# Designing a helical minibinder for a pentatricopeptide repeat protein

The surface covered by this binder was a mostly helical face of a pentatricopeptide repeat-containing protein from Pentapetalae, where greasy side chains mingled with small polar ones and a few charges. The binder, a 64-residue miniprotein, laid two helices across it. All structures here came from modelling, and all binding effects were predicted from those models rather than measured.

Target sequence: MINGYGLNGYGTEALKTFADMLHCGIKPNEIVFISVLSACSHCGLEYEGWSWFYSMEEKYGVPPKLAHYACMVDLLSRQGNIEEALEFVNKMPVEPDKRIWGALLAGCRLTPGSIEIAELVADRLVGLDPQNTSYYVILSNLYADQGRWGDVERLRKLLDERGLRKTVGCSMIEAN

Starting binder: SDDEVYSEEEIKEMINKKLEEAKEEIEEKMEEDDDFDLDEIFEIVYYAFDEIYRLLRKARRNRQ

Structure prediction before any mutation:
């Protein structure tokens, strides 16, 4: 049910619904654009996503809010455009939350040349969610993929200093 | 009766009402819950859009 967000079938249905709404003369509001941009993100429709993102304010008088920015960050990250996504996040007029930074980190996993951005994003996520060790697992795997074993060890030492490594059943330090 | 037969105007009013209800729900939760996040917003929007889809199908059927 809720996991339908990740299916291409949902994105196609949402865009068809949007087209029907416009045909019927229904004025879109912020809720409509959240659905449209989310559909573009899940379907990888970058050109269409940008088109609606800029049109929503200029044509329909609906200023983008955090949810709309999150959809665009997710879209860019899924396409591997991590440097562009980071620039977009740095220019957005609202404070990014952990969902926005998480989308960037997930994109870094798909884009092997983005380790420096992954480091920045992981630091931001740890600041927002200090007890979540999954960000360090992702970063450790990225270091290992590049043969950067010194950085893997540095990360392990950092977790020791924070007391997170002593969590029972935690294998993140050695799982790489 | 005329079960499940609504005028085009009535369907548009129902859709606009659903959009306002979703907006109000999001605003209410943001005031009540400091931990309200984007996943909750997306879920509210998903269910609202699913219902709108069904209403638009009724409008298309009635035009035939």
């Amino acid at each position: 049910m809720i996991n339908g967000y990740g299916l291409n079938g949902y994105g196609t249905e949402a865009l068809k619904t949007f087209a029907d709404m416009l045909h019927c003369g229904i004025k879109p509001n912020e809720i409509v654009f959240i659905s449209v941009l989310s559909a573009c993100s899940h379907c990888g429709l970058e050109y269409e996503g940008w088109s609606w993102f800029y049109s929503m304010e200029e044509k329909y008088g609906v200023p983008p809010k955090l949810a709309h920015y999150a959809c665009m960050v997710d879209l860019l990250s899924r396409q591997g455009n991590i440097e562009e996504a980071l620039e977009f996040v740095n220019k957005m007029p609202v404070e990014p939350d952990k969902r926005i930074w998480g989308a960037l980190l997930a994109g870094c996993r798909l884009t092997p040349g983005s380790i420096e951005i992954a480091e920045l994003v992981a630091d931001r996520l740890v600041g927002l969610d200090p007890q979540n060790t999954s960000y360090y697992v992702i970063l450790s795997n990225l270091y290992a993929d590049q043969g950067r074993w010194g950085d893997v060890e540095r990360l392990r030492k950092l977790l020791d200093e924070r007391g997170l490594r002593k969590t029972v059943g935690c294998s993140m330090i050695e799982a790489n | 009766s005329d079960d499940e037969v609504y005028s085009e105007e009535e369907i548009k009013e129902m859709i606009n009402k659903k959009l306002e209800e979703a907006k109000e729900e999001i605003e209410e939760k943001m005031e009540e819950d400091d931990d309200f996040d984007l996943d909750e917003i997306f879920e509210i929007v998903y269910y609202a859009f699913d219902e709108i889809y069904r209403l638009l199908r009724k409008a298309r059927r009635n035009r035939q």

The binder's first helix ran past target residues Ile26, Glu30, Ile31 and Val32, while its second covered the target's Thr17, Met21, Ile34 and Ser35. A script chose the substitutions, all in the binder. Each variant was built on and compared with the parent, meaning the best design up to that point.

1. Scoring p.Ile15Leu + p.Val45Tyr + p.Tyr53Asn suggested far poorer binding. In the parent, binder Ile15 rested on target Ile26, binder Val45 sat against target Ile31, Ile34 and Ser35, and binder Tyr53 only grazed the surface. The variant could not be placed reliably. A tyrosine ring may have overfilled the valine's space, but blame could not be assigned among the substitutions.

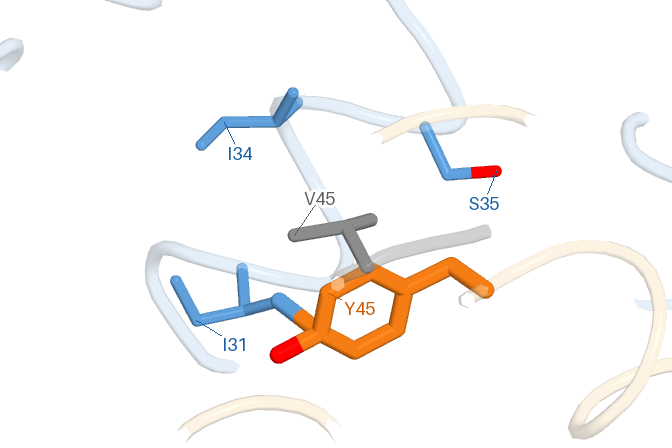
Binder substitution p.Val45Tyr beside target Ile31, Ile34 and Ser35, with the old side chain gray, the new one orange and target residues blue. Dashes in these pictures mark polar contacts in a single prediction; a bond that most other predictions lack is treated as absent in the text.

2. Under p.Lys12Ile + p.Leu19Phe + p.Tyr47Phe, predicted affinity fell steeply, and no trustworthy complex emerged. Binder Lys12 had hydrogen-bonded to the backbone of target Cys24, which an isoleucine side chain cannot do. Binder Leu19 had nestled against target Asn29, Ile31 and Val32, while binder Tyr47 had no consistent contact. The first two changes were therefore the likelier culprits.

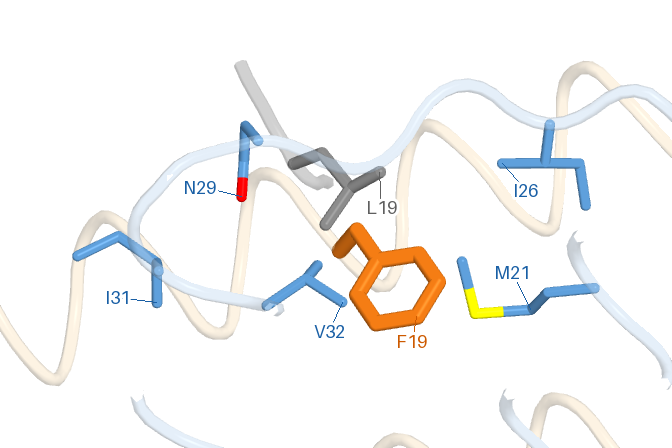
Binder p.Leu19Phe among target Met21, Asn29, Ile31 and Val32.

3. The modelled grip of the p.Ala22Gln variant neither tightened nor loosened. Both alanine and glutamine leaned on target Ile31 from the first helix, and the backbone of binder Phe36 picked up a hydrogen bond to target Arg99. The position apparently had room for a longer, polar side chain but little use for it. The parent was retained.

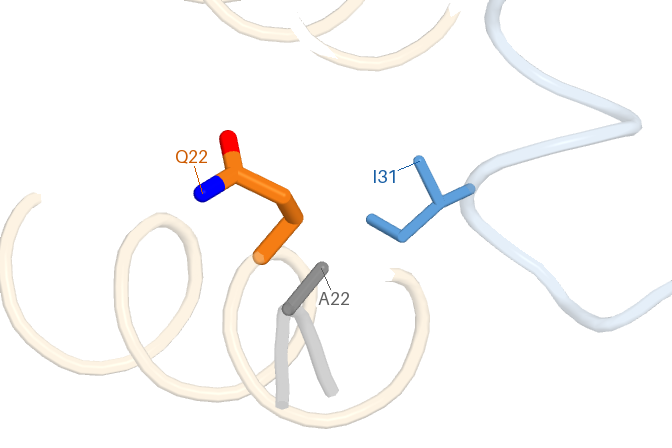
Binder p.Ala22Gln next to target Ile31.

4. Scoring p.Phe42Asp + p.Val45Phe + p.Leu56Gln pointed to much weaker binding, with no dependable pose. All were second-helix contacts: binder Phe42 had touched target Tyr5, Ile34 and Cys71, and binder Leu56 had lain against target Asp20. The variant made both positions polar and again put a ring in place of binder Val45. Any of these could have unseated the helix.

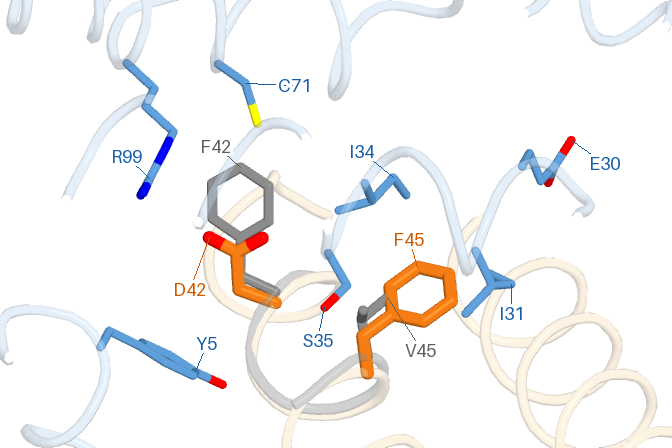
Binder p.Phe42Asp + p.Val45Phe, laid onto the earlier design's pose, near target Tyr5, Ile31, Ile34, Ser35 and Cys71.

5. Under p.Val45His + p.Phe49Asn + p.Tyr53Arg, computed affinity went down, and the binder shifted on the target. Binder His45 hydrogen-bonded to target Ser35 but gave up valine's contacts with target Ile31 and Ile34, while binder Arg53 formed a salt bridge with target Glu13. Binder Phe49 had spanned target Ala14, Thr17, Met21, Val32 and Ser35, whereas asparagine reached only Thr17. The new polar bonds seemingly did not repay the lost nonpolar burial.

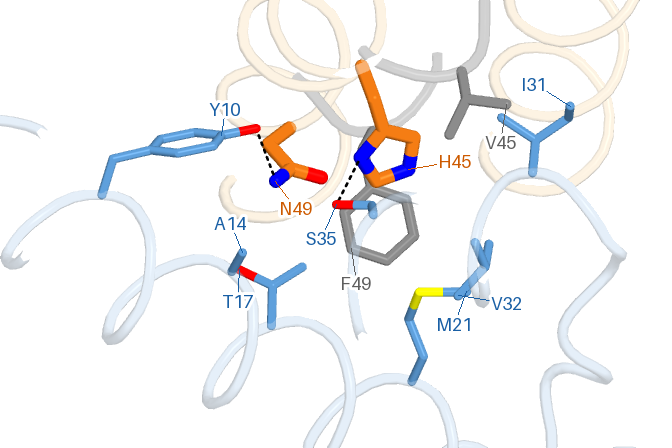
Binder p.Phe49Asn + p.Val45His facing target Thr17, Met21, Ile31, Val32 and Ser35.

6. The predicted grip of the p.Ile15Phe variant loosened drastically. This change alone, at the first-helix residue resting on target Ile26, left the binder without a credible placement. A rigid aromatic ring was probably a poor match for the space that branched isoleucine had filled.

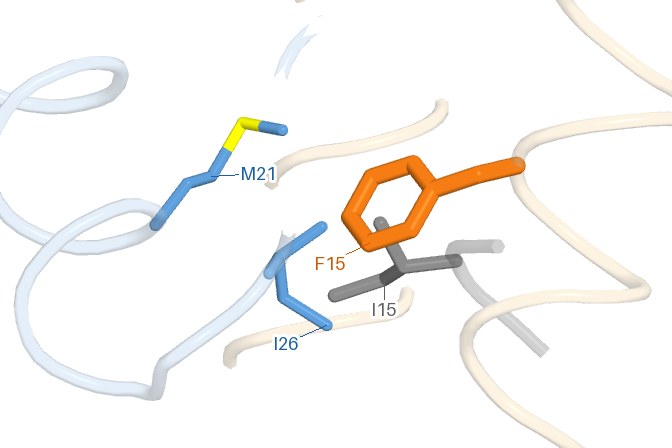
Binder p.Ile15Phe near target Met21 and Ile26.

7. Scoring p.Phe42Ile suggested better binding. Phenylalanine's contacts with target Tyr5, Ile34 and Cys71 disappeared, along with a backbone hydrogen bond to Tyr5, and isoleucine settled against target Ser38. Nearby, binder Ile41 met target Ile34, binder Tyr46 hydrogen-bonded to target His42, and the backbone of binder Phe36 bonded to target Arg99. The more compact side chain may have let its neighbours seat better. This variant became the parent.

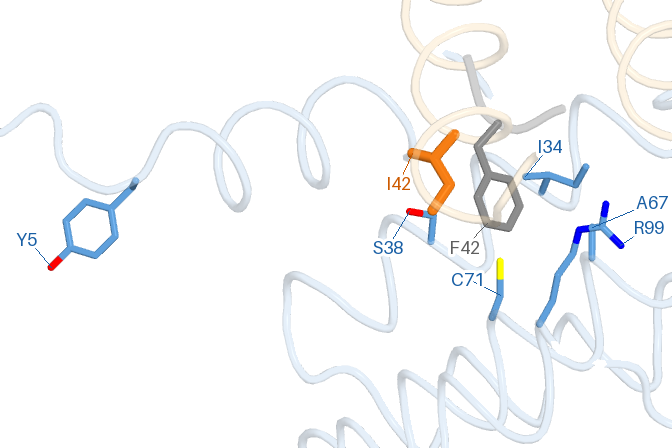
Binder p.Phe42Ile with target Tyr5, Ile34, Ser38 and Cys71.

8. Under p.Lys23Tyr, predicted affinity dropped. Binder Lys23 had stretched from the first helix along target Glu30 and Ile31, but tyrosine kept only Ile31. Binder Tyr46 also traded its hydrogen bond to target His42 for contact with target Ser35. A flexible, positive side chain plausibly suited this acidic spot better than a neutral ring.

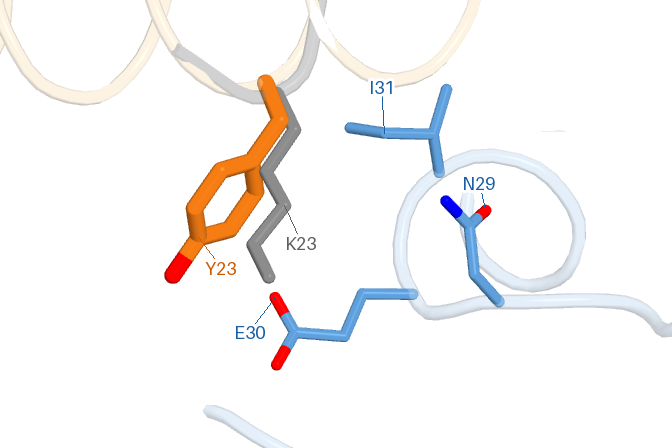
Binder p.Lys23Tyr beside target Asn29, Glu30 and Ile31.

9. The computed grip of the p.Glu20Lys + p.Phe49Ile + p.Leu56Glu variant loosened greatly, and its pose was too uncertain to read. Binder Glu20 had made no lasting contact. Isoleucine may have lacked the reach to cover the patch beneath binder Phe49, and glutamate at binder position 56 risked repelling target Asp20, though neither effect was isolated.

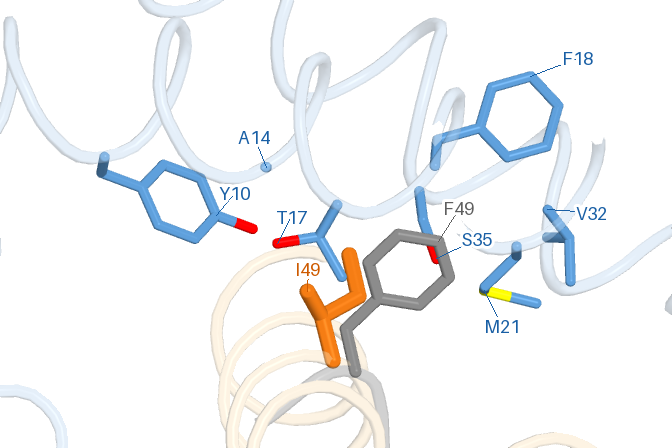
Binder p.Phe49Ile over target Ala14, Thr17, Met21, Val32 and Ser35.

10. Scoring p.Ile15Leu on its own suggested far poorer binding. Leucine still touched target Ile26, but other contacts vanished: binder Leu19 left target Ile31, binder Leu38 left target Ala70, and binder Val45 left target Ile34. Since the two residues are isomers, branching seemed to matter, perhaps by setting how both helices lay. This substitution might also have accounted for the first variant's result.

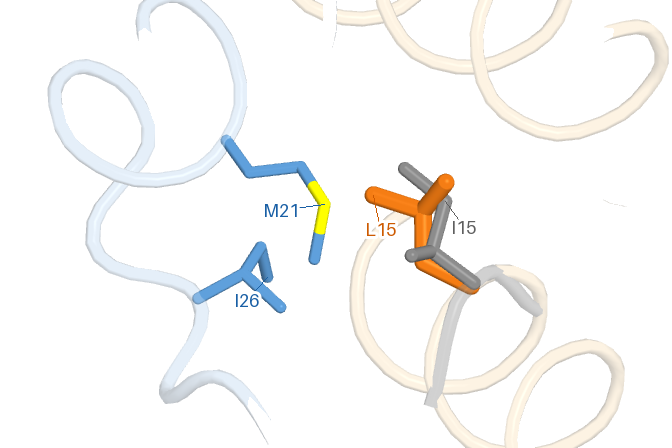
Binder p.Ile15Leu next to target Met21 and Ile26.

11. Under p.Lys23Gly + p.Asp33Glu + p.Leu56Arg, modelled affinity plunged, and no convincing complex formed. Glycine removed the side chain that had lain along target Glu30 and Ile31, and it tends to destabilize helices. Arginine replaced a leucine touching target Asp20 and Cys24, while binder Asp33, in the loop, had merely brushed target Arg99. Their individual costs remained unknown.

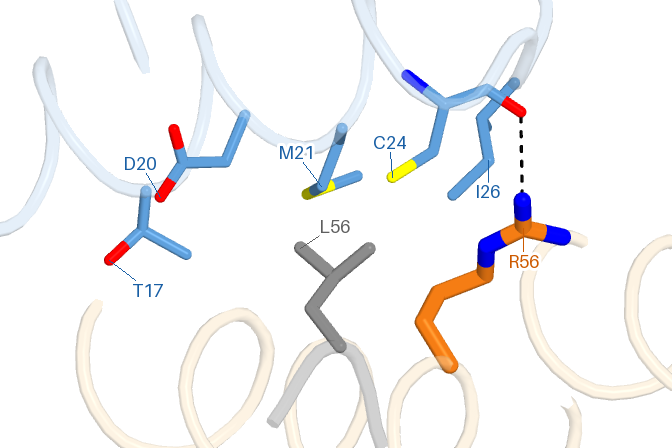
Binder p.Leu56Arg near target Asp20, Met21 and Cys24.

12. The grip of the p.Arg63Met variant was predicted to stay about the same. Arginine, near the binder's C terminus, had just skimmed target Cys24, and methionine found no stable partner. Elsewhere, binder Phe49 reached target Phe18 and binder Tyr46 lost its bond to target His42. The position looked peripheral, and the parent stayed.

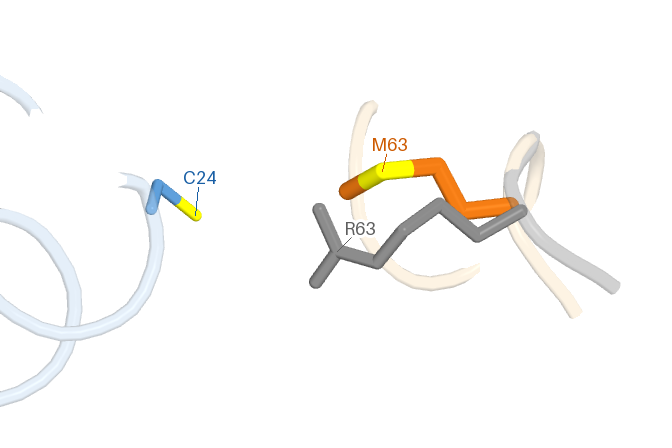
Binder p.Arg63Met near target Cys24.

13. Scoring p.Phe49Tyr indicated poorer binding. Tyrosine kept phenylalanine's contacts with target Ala14, Thr17, Met21 and Ser35 but lost Val32. A new salt bridge from binder Lys23 to target Glu30 and a backbone hydrogen bond from binder Met30 to target Arg99 did not make up the difference. The added hydroxyl was probably awkward to bury in this largely nonpolar patch.

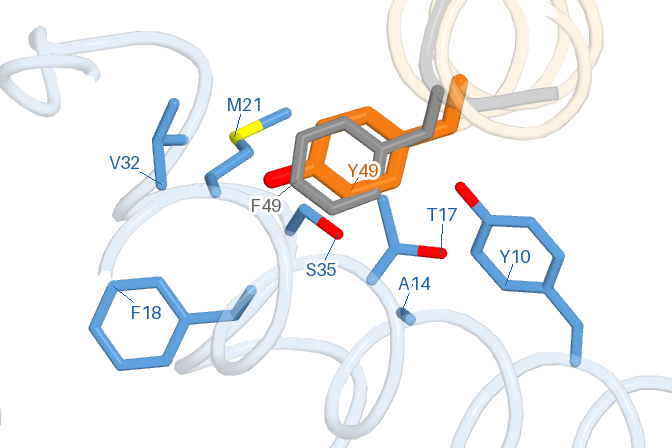
Binder p.Phe49Tyr among target Ala14, Thr17, Met21, Val32 and Ser35.

14. Under p.Glu27Asp, computed affinity held steady. Binder Glu27, on the first helix, sat close to the like charge of target Glu30, and so did the shorter aspartate. Any repulsion presumably persisted, and the substitution was not kept.

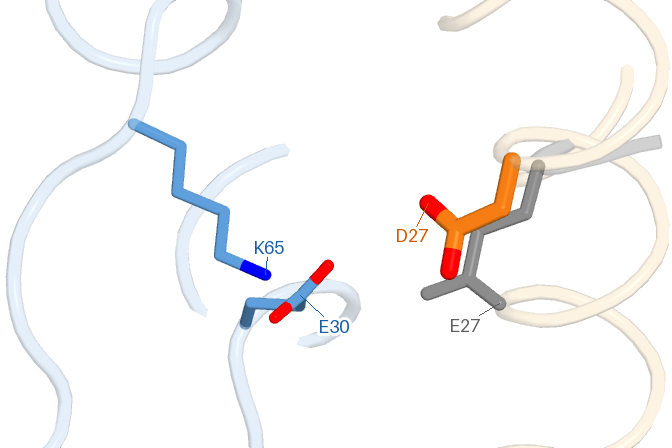
Binder p.Glu27Asp with target Glu30 and Lys65.

15. The modelled grip of the p.Glu27Met + p.Ile42Met + p.Leu56Val variant slackened sharply. Binder Met27 removed the like-charge pairing, and binder Met42 touched target Tyr10 as well as Ser38, but binder Val56 kept only target Asp20 and lost Cys24. Binder Val45, Tyr46 and Phe49 also lost their links to target Ile34, His42 and Ala14, respectively. A poorly seated second helix may have outweighed any electrostatic relief.

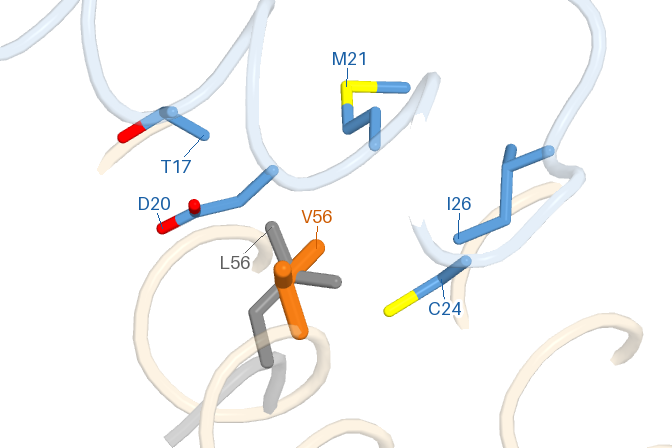
Binder p.Leu56Val beside target Asp20, Met21 and Cys24.

16. Scoring p.Leu19Phe alone suggested much poorer binding. The ring kept target Val32 but abandoned Asn29 and Ile31 for Met21, which binder Ile52 then no longer touched. The bond between binder Tyr46 and target His42 went too, although binder Lys23 gained a salt bridge to target Glu30. The larger residue appeared to intrude on the second helix's territory, which may also have hurt the second variant.

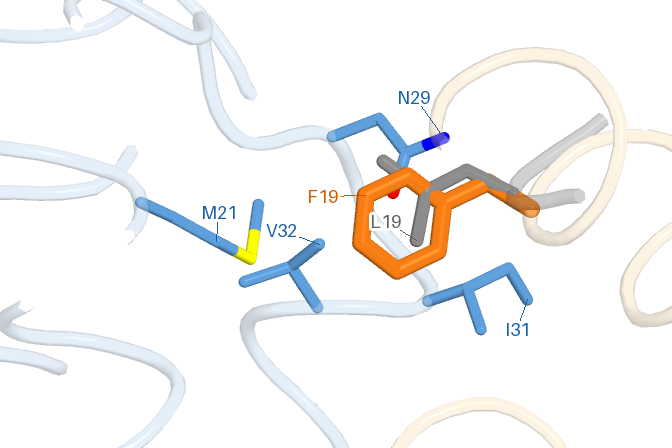
Binder p.Leu19Phe with target Met21, Asn29, Ile31 and Val32.

17. Under p.Lys23Arg + p.Ile41Pro + p.Arg63Thr, predicted affinity fell a long way. Binder Arg23 preserved lysine's contacts with target Glu30 and Ile31, and binder Thr63 gave up only a marginal one. Binder Pro41, however, lost target Ile34, and the backbone bond from binder Phe36 to target Arg99 disappeared. Proline, which cannot donate a helical hydrogen bond, was the leading suspect but was never tested alone.

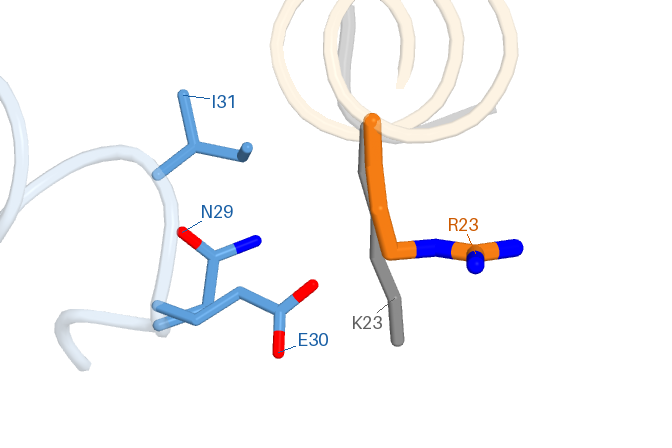
Binder p.Lys23Arg beside target Asn29, Glu30 and Ile31.

18. The grip of the p.Met30Glu + p.Val45Ala + p.Phe49Met variant was predicted to tighten. Where binder Met30 had simply leaned on target Arg99, glutamate formed a salt bridge. Binder Ala45 let go of target Ile31, kept Ile34 and Ser35, and made a backbone hydrogen bond to Ser35. Flexible binder Met49 covered phenylalanine's whole patch plus target Phe18. Binder Tyr46 gained target Ala14, Ser35 and a hydrogen bond to the Ala39 backbone, while binder Phe36 and Leu56 lost their links to target Arg99 and Cys24. Slimmer side chains may have let the second helix sit closer, but no single change could be credited. All were carried into the new parent.

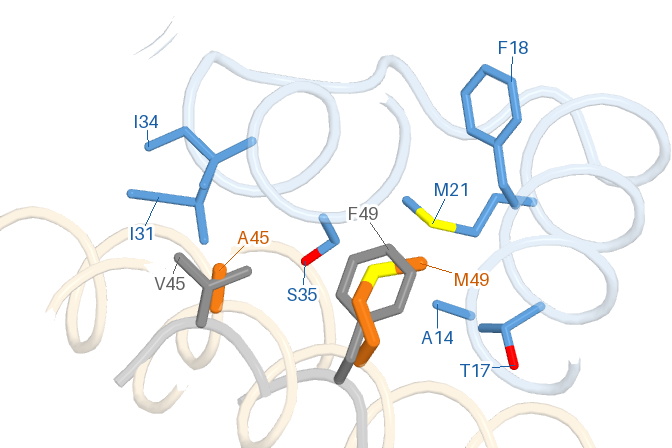
Binder p.Phe49Met + p.Val45Ala facing target Ala14, Phe18, Met21, Ile34 and Ser35.

19. Scoring p.Ile41Thr suggested essentially unchanged binding. Threonine, branched like isoleucine, stayed on target Ile34 and added a hydrogen bond to target Arg99. Further contacts appeared, including binder Leu38 with target Asp74, but these brought no clear gain, for reasons the contacts did not reveal. The parent was kept.

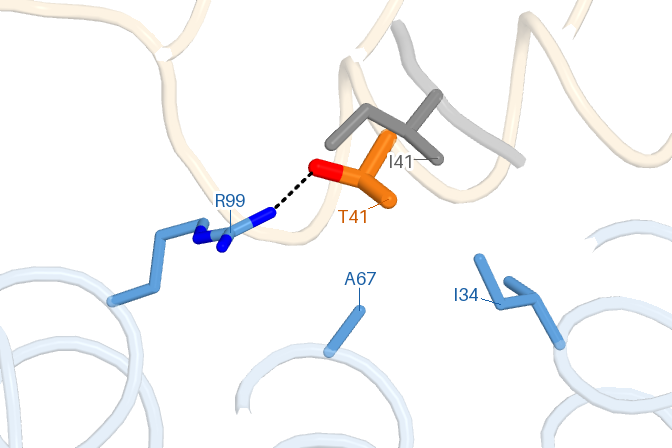
Binder p.Ile41Thr with target Ile34, Ala67 and Arg99.

The best design overall was variant 18, carrying p.Met30Glu + p.Phe42Ile + p.Val45Ala + p.Phe49Met. It had a confidently modelled interface and was predicted to bind far better than the starting design.

Final binder: SDDEVYSEEEIKEMINKKLEEAKEEIEEKEEEDDDFDLDEIIEIAYYAMDEIYRLLRKARRNRQ

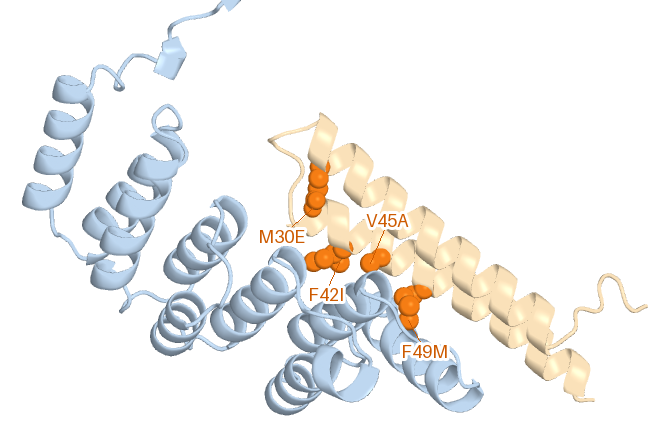
The whole final complex, with the target pale blue, the binder pale orange and the side chains that differ from the start as orange spheres.

For this target, the predictions favored precisely shaped aliphatic residues on the binder's first helix: Ile15 against target Ile26, and Leu19 against target Asn29 and Val32. Binder Lys23 suited target Glu30 and Ile31, and binder Lys12 held a hydrogen bond to the backbone of target Cys24. The best design also offered an acid, binder Glu30, to target Arg99.

On the second helix, they favored compact side chains, with binder Ile42 at target Ser38 and binder Ala45 at target Ile34 and Ser35. Binder Met49 supplied a long, nonpolar side chain for the patch around target Phe18 and Met21, although positions 30, 45 and 49 were supported only as a set. Binder Tyr46 bonded to target Ala39 and His42, while binder Ile52 and Leu56 covered target Met21. Binder positions 22, 27, 41 and 63 each tolerated a substitution without predicted gain.

The clearest things to avoid were leucine or phenylalanine at binder position 15, phenylalanine at 19, and tyrosine at 23 or 49. Rings at 45, proline at 41 and replacements for Leu56 were also suspect, though seen only in combinations. Overall, the predictions favored a close nonpolar fit, and extra polar bonds did not rescue variants that lost it.